# A nanobody against a molybdopterin synthase sulfur carrier

This site on the molybdopterin synthase sulfur carrier subunit of Macrostomum lignano poses a mixed chemical problem. An acidic strand offers backbone hydrogen bonds, while the helices and loops beside it present hydrophobic side chains. A binder has to satisfy the polar groups it buries while fitting the nonpolar surface next door.

Target sequence: MTAVSVKLRFFAKSKELVGCSEADIALDRDNFATGASLKDQICTLFPCLAQLNGCFVLSVNQEYVHPEDCDISVKSGDELAVIPPISGG

Starting nanobody: QVKLEESGGGSVQTGGSLRLTCAASGRTFSTYDVGWFRQAPGKEREFVSGIDSRSLVTGYADSVKGRFTISRDNAKNTVDLQMNSLKPEDTAIYYCAAWRSGPTFGPLPDNAYWGQGTQVTVSS

This is the structural model for those sequences.
């Protein structure tokens, strides 16, 4: 297991569910080959995000990550964000 | 099952440091999420910092970010809060709490365990 330490920011509903604007997290580099698997790892770390029913987008260093993306580069010190959808309400 | 006791509180000048320790008795402390909360006179109890059972997640209130560091030592059954660059607004009774519902830094479930609290006073 190779840990990658990142900052995860929360906005809108995700901030309300988590109860803070950001957290420091350790990701398992071997478990985020795709955008979907990265989202799954984040939901494992924060079970309360399940209330969003998968309706949030992740960003890595201000670039959106789509579930099908497969060349995700995340390094220690990076900043991720949980962004609930605007149009889905 | 889990009994929590805070220590390390006291009085310091602005800019000083304190290290709080939450010590637990019980073989299951390593399976608990742990957080520090504080309550100043006339104010509601507020979240300060938290750490999940696996030490994969740490969170901080905006007012303490960059100044406080939470850590846990499951071999010693402790969770520490290192508080640096203290300000008068950090003056409060600090409580540790333990729970199992996953990291959440808002209101805790009714079955959370709470310590008795330790006073921190920061003079200007």
């Amino acid at each position: 297991m190779t840990a990658v330490s990142v900052k995860l920011r929360f906005f809108a509903k995700s901030k309300e569910l988590v109860g803070c604007s950001e957290a420091d997290i350790a990701l398992d580099r071997d478990n985020f080959a795709t955008g979907a698997s990265l989202k799954d790892q984040i939901c494992t770390l924060f079970p309360c995000l399940a209330q969003l029913n998968g309706c949030f987008v992740l960003s890595v260093n201000q670039e959106y990550v789509h579930p099908e993306d497969c060349d995700i580069s995340v390094k220690s010190g990076d900043e991720l964000a949980v962004i609930p959808p605007i149009s889905g309400g | 099952q889990v009994k929590l006791e805070e220590s390390g509180g006291g009085s310091v000048q602005t800019g000083g440091s304190l290290r709080l320790t939450c010590a637990a008795s019980g073989r299951t402390f390593s399976t608990y999420d742990v957080g520090w909360f504080r309550q100043a006179p006339g104010k509601e109890r507020e979240f300060v910092s938290g750490i999940d059972s696996r030490s994969l997640v740490t969170g901080y209130a905006d007012s303490v970010k960059g100044r406080f560091t939470i850590s846990r030592d499951n071999a010693k059954n402790t969770v520490d809060l290192q508080m640096n660059s203290l300000k008068p607004e950090d003056t409060a009774i600090y409580y540790c709490a333990a729970w199992r519902s996953g990291p959440t830094f808002g209101p805790l479930p009714d079955n959370a365990y709470w310590g008795q609290g330790t006073q921190v006073t920061v003079s200007s």

Nothing here is measured: all structures and effects on binding are model predictions. Numbering is sequential along each chain, with no antibody scheme.

At the start, binder L56 and T58 in CDR2 form backbone hydrogen bonds with target A26 and D24. Binder L56 also rests on target L45, and binder V57 on target I25, L45 and F46. In CDR3, P103 meets target F46, while F105 bonds to the backbone of target V18 and lies against V18 and C20. Framework K65 forms a salt bridge with target E22.

Each step mutates the incumbent, the best binder so far.

## The two contact loops

Step 1. With F105->L/G106->S in CDR3, predicted binding gets much worse. The model no longer places the binder reliably. Leucine removes the ring that covered target V18 and C20, and serine adds a side chain where glycine grazed target V18 and G19. Either could be responsible.

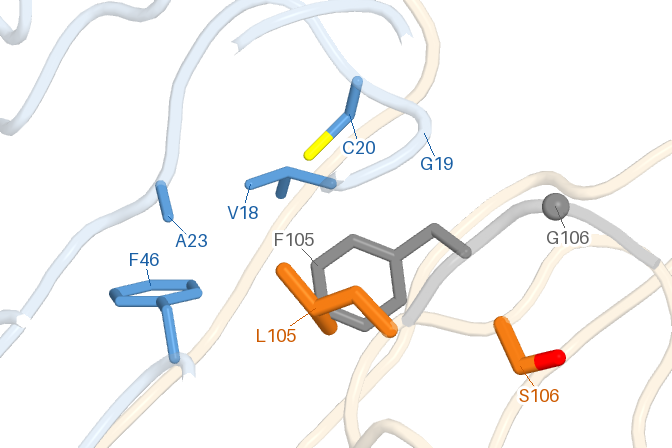
F105->L/G106->S near target V18, G19, C20, A23 and F46, with old side chains gray, new ones orange and target residues blue. Dashes in these pictures mark polar contacts in a single prediction; only those that persist from model to model count as bonds in the text.

Step 2. The L56->I/T58->A/F105->I variant is predicted to engage the target far less strongly than the incumbent. No dependable pose emerges. All three positions supplied backbone hydrogen bonds, and isoleucine's branching near the backbone may alter packing on target L45 or on V18 and C20.

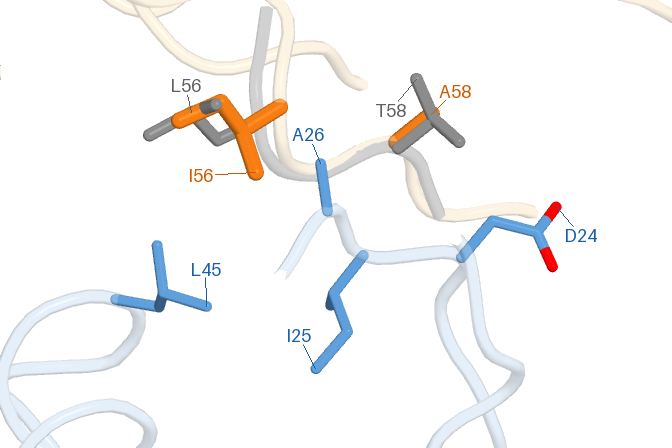
L56->I/T58->A laid onto the incumbent's pose, with target D24, I25, A26 and L45.

Step 3. With R54->M/G59->N introduced in CDR2, predicted affinity falls sharply. The docking becomes uncertain, although neither original residue had a steady target contact. The contacts do not explain this loss.

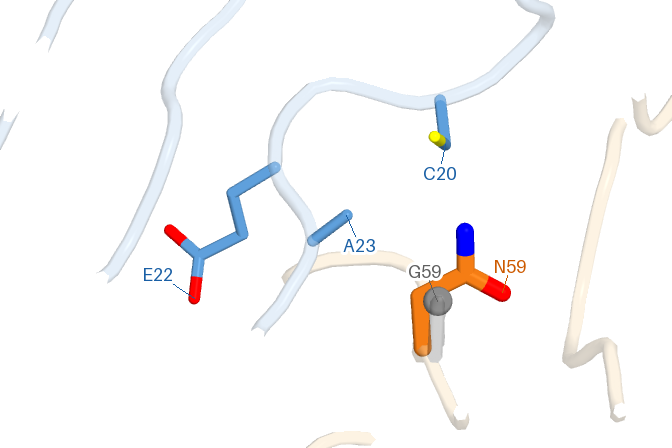
G59->N beside target C20, E22 and A23.

Step 4. For T58->W alone, modelled binding gets much worse. The pose is unresolved. Threonine bonded to target D24 through its backbone, which tryptophan could also do, so the rigid indole may be awkward to fit along the strand.

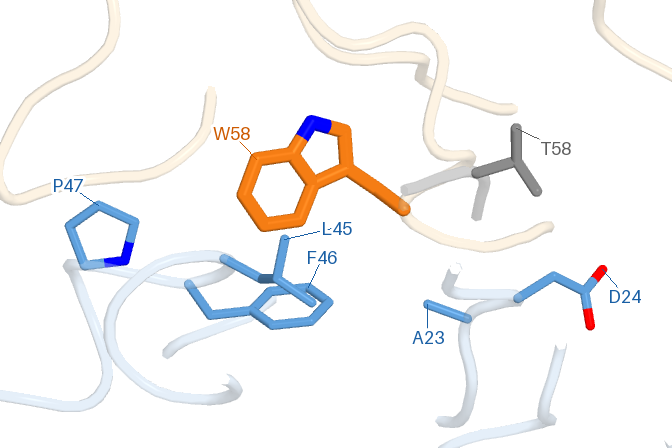
T58->W laid onto the incumbent's pose, with target A23, D24, L45, F46 and P47.

Step 5. The G106->N variant is expected to engage the target less strongly than the incumbent. Its placement is unclear. Glycine only brushed target V18 and G19, so its value may lie in the backbone shapes it allows CDR3.

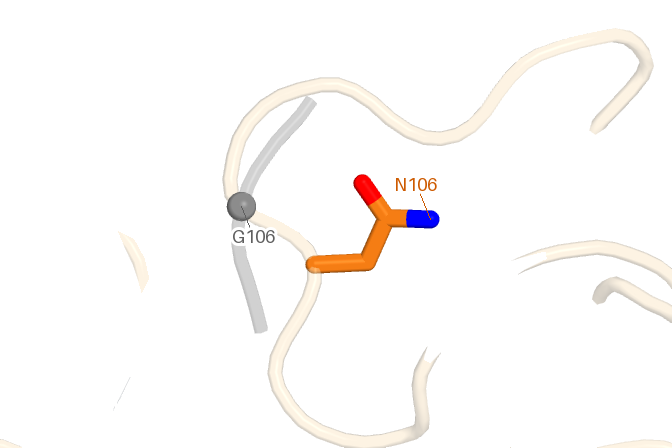
G106->N, with no target residue close enough to be drawn.

## CDR2 along the target strand

Step 6. With L56->M/V57->M/P103->V introduced, computed affinity drops steeply. The model finds no settled arrangement. The original residues together covered target I25, L45 and F46. Their replacements are still hydrophobic but more flexible, suggesting that nonpolar character alone is insufficient.

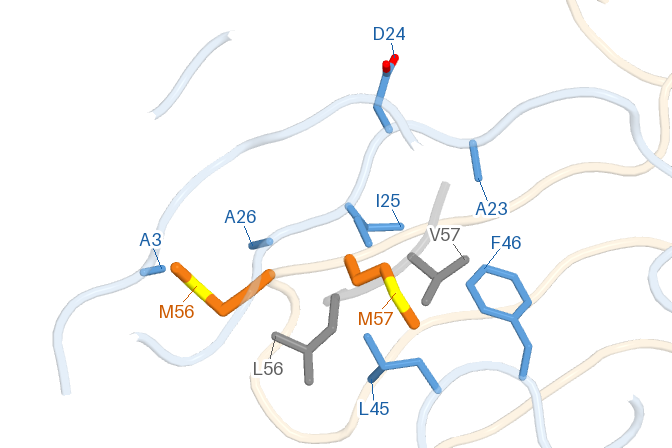
L56->M/V57->M among target A3, A23, D24, I25, A26, L45 and F46.

Step 7. When it comes to L56->F/G102->E/G106->L, predicted binding gets far worse. No trustworthy complex results. A ring replaces the leucine on target L45, and CDR3 loses glycines that skimmed target P47, V18 and G19. The effects cannot be separated.

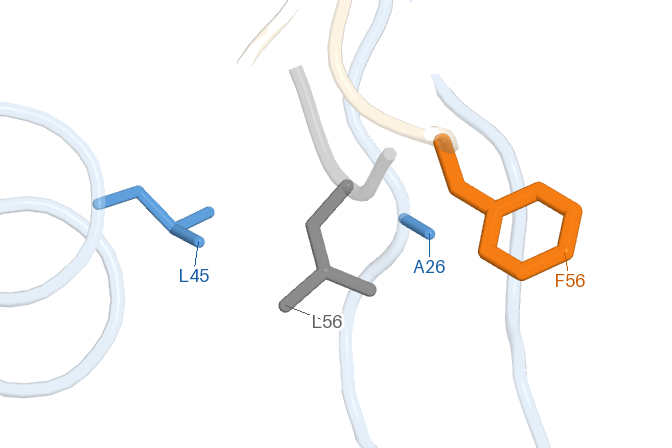
L56->F laid onto the incumbent's pose, with target A26 and L45.

Step 8. The V57->L variant is modelled to engage the target much less strongly than the incumbent. One added carbon leaves the pose in doubt. Valine sat against target I25, L45 and F46, and its compact, strand-favoring shape probably fits there better than a longer chain.

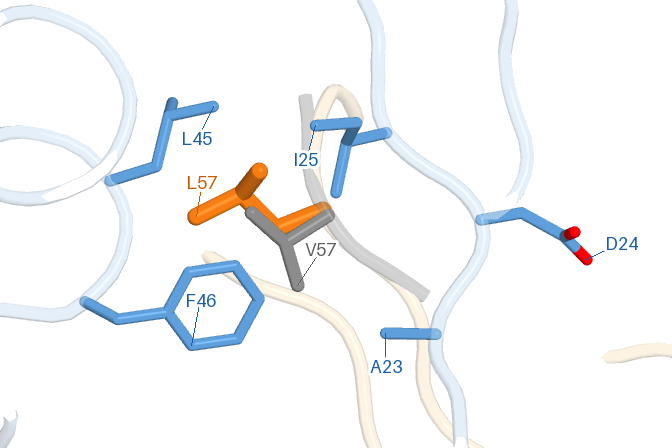
V57->L laid onto the incumbent's pose, with target A23, D24, I25, L45 and F46.

Step 9. With R54->Y/T58->L/G102->A introduced, expected affinity falls a long way. The binder has no clear position. Binder R54 made no lasting contact, T58 paired with target D24, and G102 lay lightly on target P47. Leucine may suit the acidic strand poorly, but it is not tested alone.

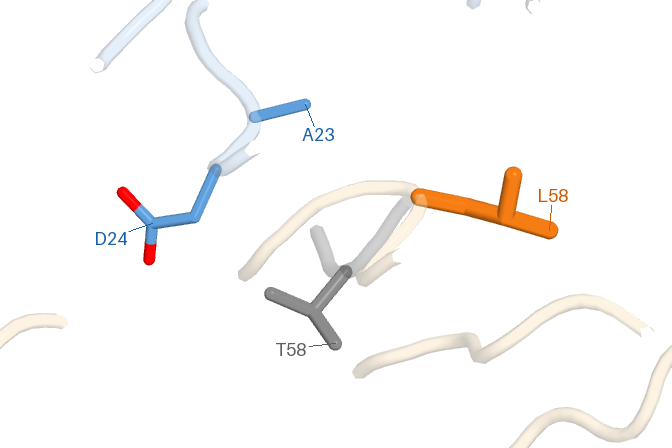
T58->L laid onto the incumbent's pose, with target A23 and D24.

Step 10. For L56->S/F105->Y, predicted binding gets much worse. The model cannot settle the complex. Serine gives up the hydrophobic bulk that met target L45, a plausible cost, while tyrosine keeps a ring for target V18 and C20 and adds a hydroxyl.

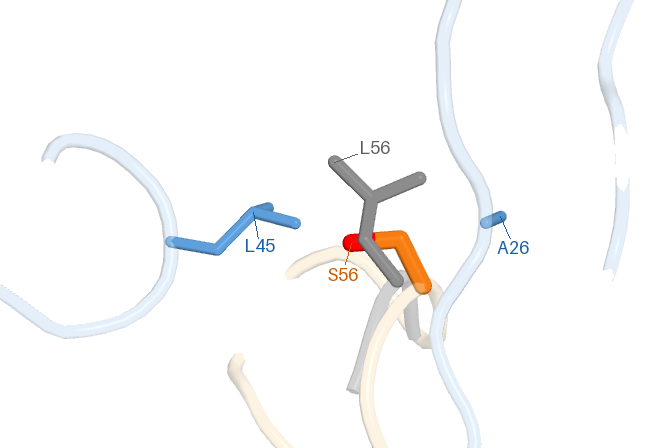
L56->S laid onto the incumbent's pose, with target A26 and L45.

Step 11. The L56->T/T58->S/G102->D variant is computed to engage the target far less strongly than the incumbent. Its docking is unreliable. Both residues bonded to the target strand shrink, and a charge arrives near target P47. Reduced cover of target L45 is one possible cause.

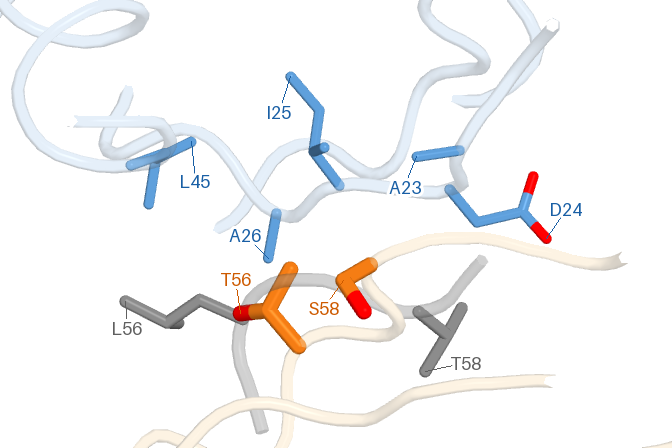
L56->T/T58->S laid onto the incumbent's pose, with target A23, D24, I25, A26 and L45.

## CDR3 and the strand's flanks

Step 12. With T104->S introduced in CDR3, predicted affinity rises greatly. Threonine only grazed target L17 and V18, whereas serine hydrogen bonds to the L17 backbone and nestles against target C48. Removing the methyl group probably lets the hydroxyl reach its partner. Although binder F105 loses its packing on target V18, this variant becomes the incumbent.

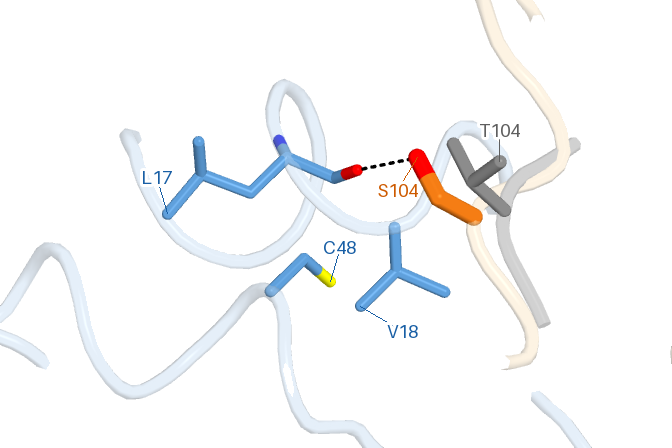
T104->S with target L17, V18 and C48.

Step 13. When it comes to T58->R/S101->G/F105->W, modelled binding gets better. The broader ring of W105 regains target V18, keeping the backbone bond and the contact with C20. Binder R58 retains the backbone bond to target D24; its charge may suit that acidic strand, though no salt bridge appears. Binder G101, like the serine, just brushes target P47. No single mutation can be credited, and all three carry forward.

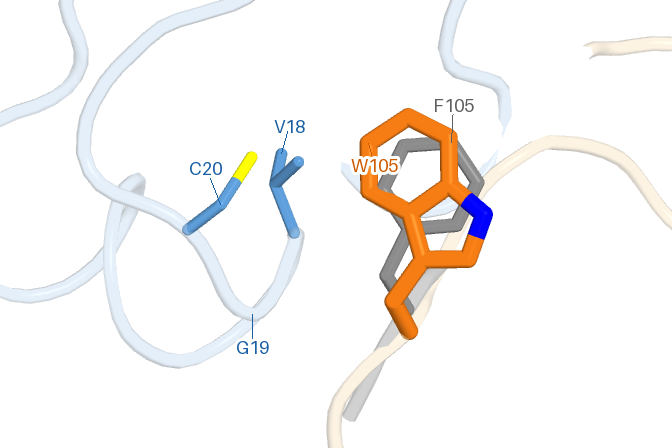
F105->W with target V18, G19 and C20.

Step 14. The L56->F/S104->N variant is predicted to engage the target less strongly than the incumbent. Binder F56 keeps the bond to target A26 and the contact with L45, and adds packing on target M1 and A26. Binder N104 loses both the bond to target L17 and the contact with C48. That loss is the likelier cause, as the amide may be too long for the space.

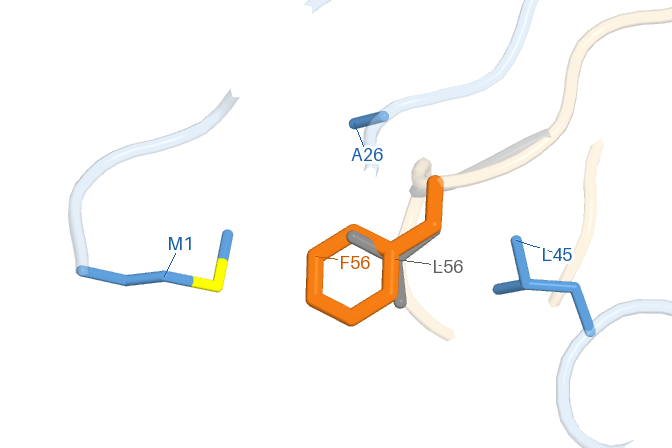
L56->F with target M1, A26 and L45.

Step 15. With T28->D/R58->K/N111->L introduced, computed affinity holds about steady. Lysine preserves the positive charge and the backbone bond to target D24. Binder positions 28 in CDR1 and 111 in CDR3 have no stable target contact before or after. The incumbent stays.

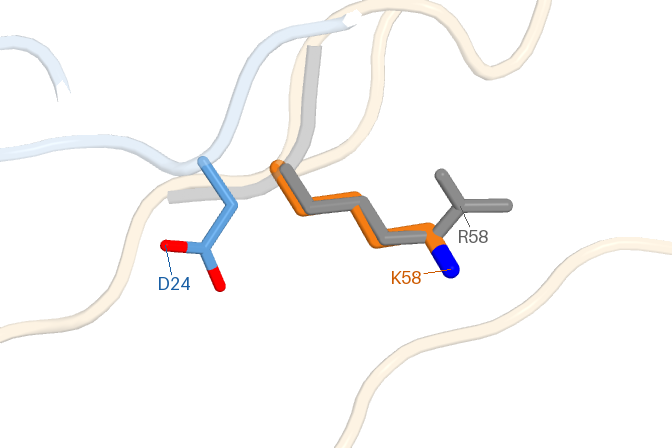
R58->K beside target D24.

Step 16. For P103->A/S104->I, expected binding gets far worse. In the incumbent, P103 lies on target L45 and F46, but alanine reaches only F46. Isoleucine still touches target C48 but has no hydroxyl for the L17 backbone. Lost packing, loop rigidity and hydrogen bonding may all contribute.

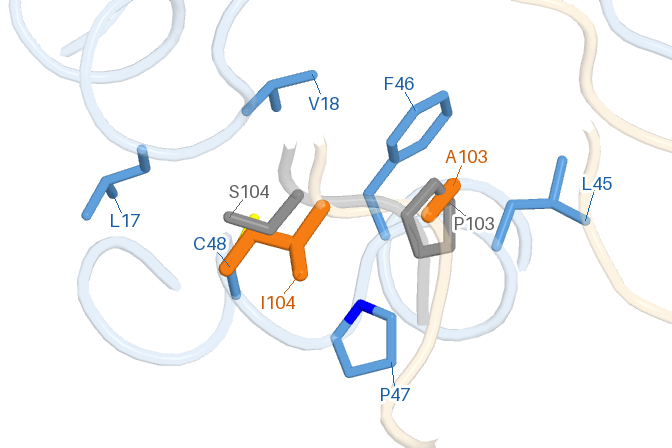
P103->A/S104->I with target L17, V18, L45, F46, P47 and C48.

Step 17. The T28->G/W105->Y variant is predicted to engage the target more strongly than the incumbent. Tyrosine keeps the backbone bond to target V18, and its packing shifts from V18 and C20 to G19 and C20. Binder P103 loses target L45, and G28 stays clear of the target. The smaller ring may lie better on this loop, but the contacts do not clearly explain the gain. Both mutations carry forward.

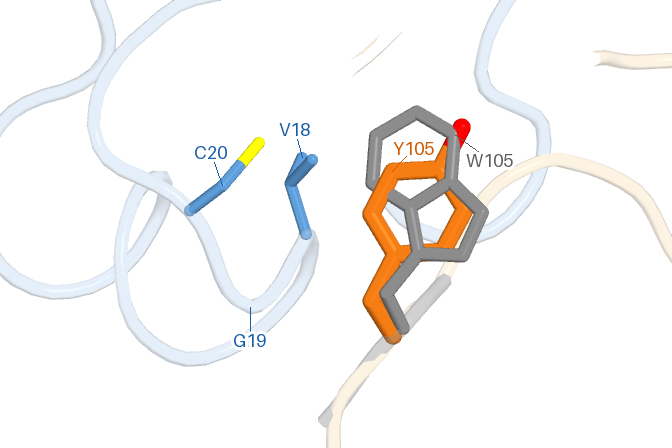
W105->Y with target V18, G19 and C20.

Step 18. With L56->Q/G101->D/Y105->L introduced, modelled affinity falls heavily. The pose becomes indeterminate. A polar amide replaces the leucine on target L45, a charge appears near target P47, and the ring over target G19 and C20 disappears. Each is a plausible liability.

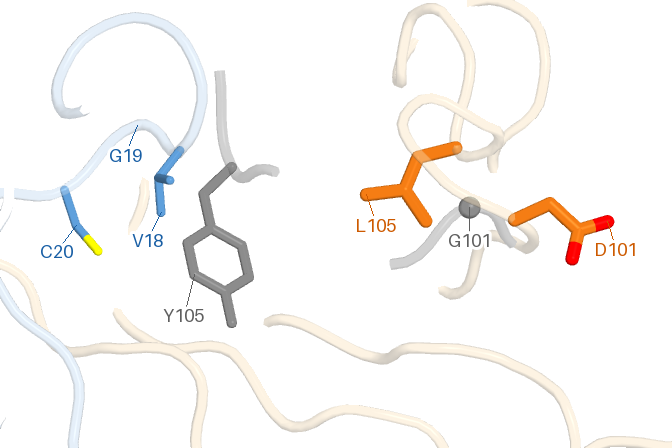
G101->D/Y105->L laid onto the incumbent's pose, with target V18, G19 and C20.

Step 19. When it comes to G59->N, predicted binding stays about where it was. Glycine only skimmed target E22 and A23, whereas asparagine bonds to the E22 backbone and presses on target C20 and A23. Meanwhile binder Y105 loses its packing on target G19 and C20, so gain and loss may cancel. The incumbent stays. This tolerance suggests that the loss in step 3 reflects R54->M or the earlier background.

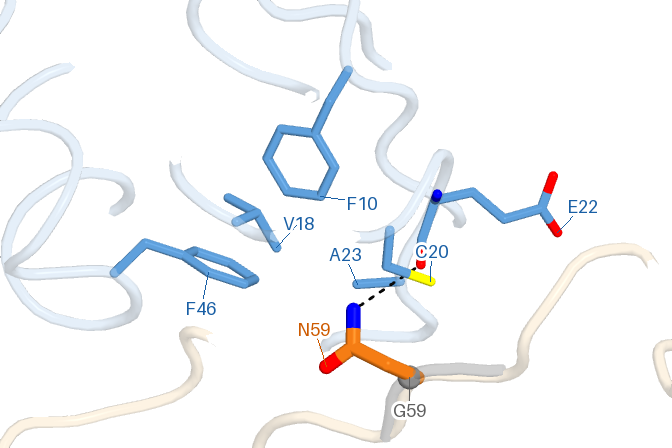
G59->N with target F10, V18, C20, E22, A23 and F46.

## The whole interface

The best design is the one from step 17, carrying T28->G/T58->R/S101->G/T104->S/F105->Y. It is predicted to bind far better than the start, with a confidently modelled interface.

Final nanobody: QVKLEESGGGSVQTGGSLRLTCAASGRGFSTYDVGWFRQAPGKEREFVSGIDSRSLVRGYADSVKGRFTISRDNAKNTVDLQMNSLKPEDTAIYYCAAWRGGPSYGPLPDNAYWGQGTQVTVSS

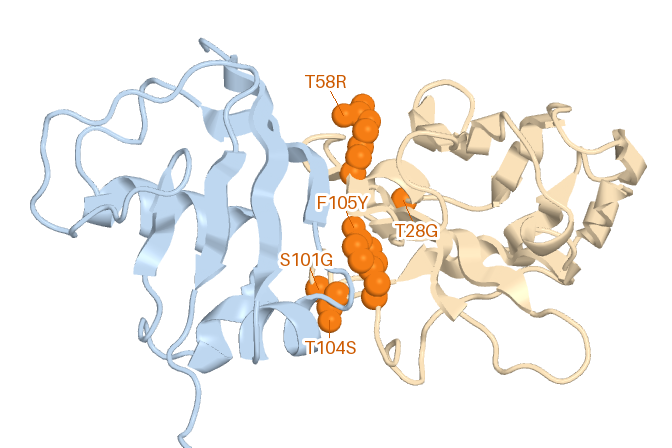
The final complex, with the target pale blue, the binder pale orange and side chains that differ from the start as orange spheres.

Along the target strand, the predictions favor backbone pairing from binder positions 56 and 58 to target A26 and D24. They favor leucine at 56 for target L45, and compact valine at 57 for target I25, L45 and F46. Arginine or lysine appears acceptable at 58. The framework completes this face: binder K65 pairs with target E22, D62 bonds to target S21, and F47 rests on target C20.

In CDR3, the clearest predicted preference is serine at 104, whose small side chain bonds to the target L17 backbone and fits against C48. Beside it, the predictions favor proline at 103 on target F46 and an aromatic residue at 105 over target C20, with its backbone bonded to target V18. Tyrosine fills that role in the best design.

The predictions argue against leucine at 57, tryptophan at 58 and asparagine at 106, each tested alone on the starting binder. On weaker evidence from combined mutations, they also disfavor polar residues at 56, larger residues at 104, aliphatic residues at 105, and replacing the glycine at 102.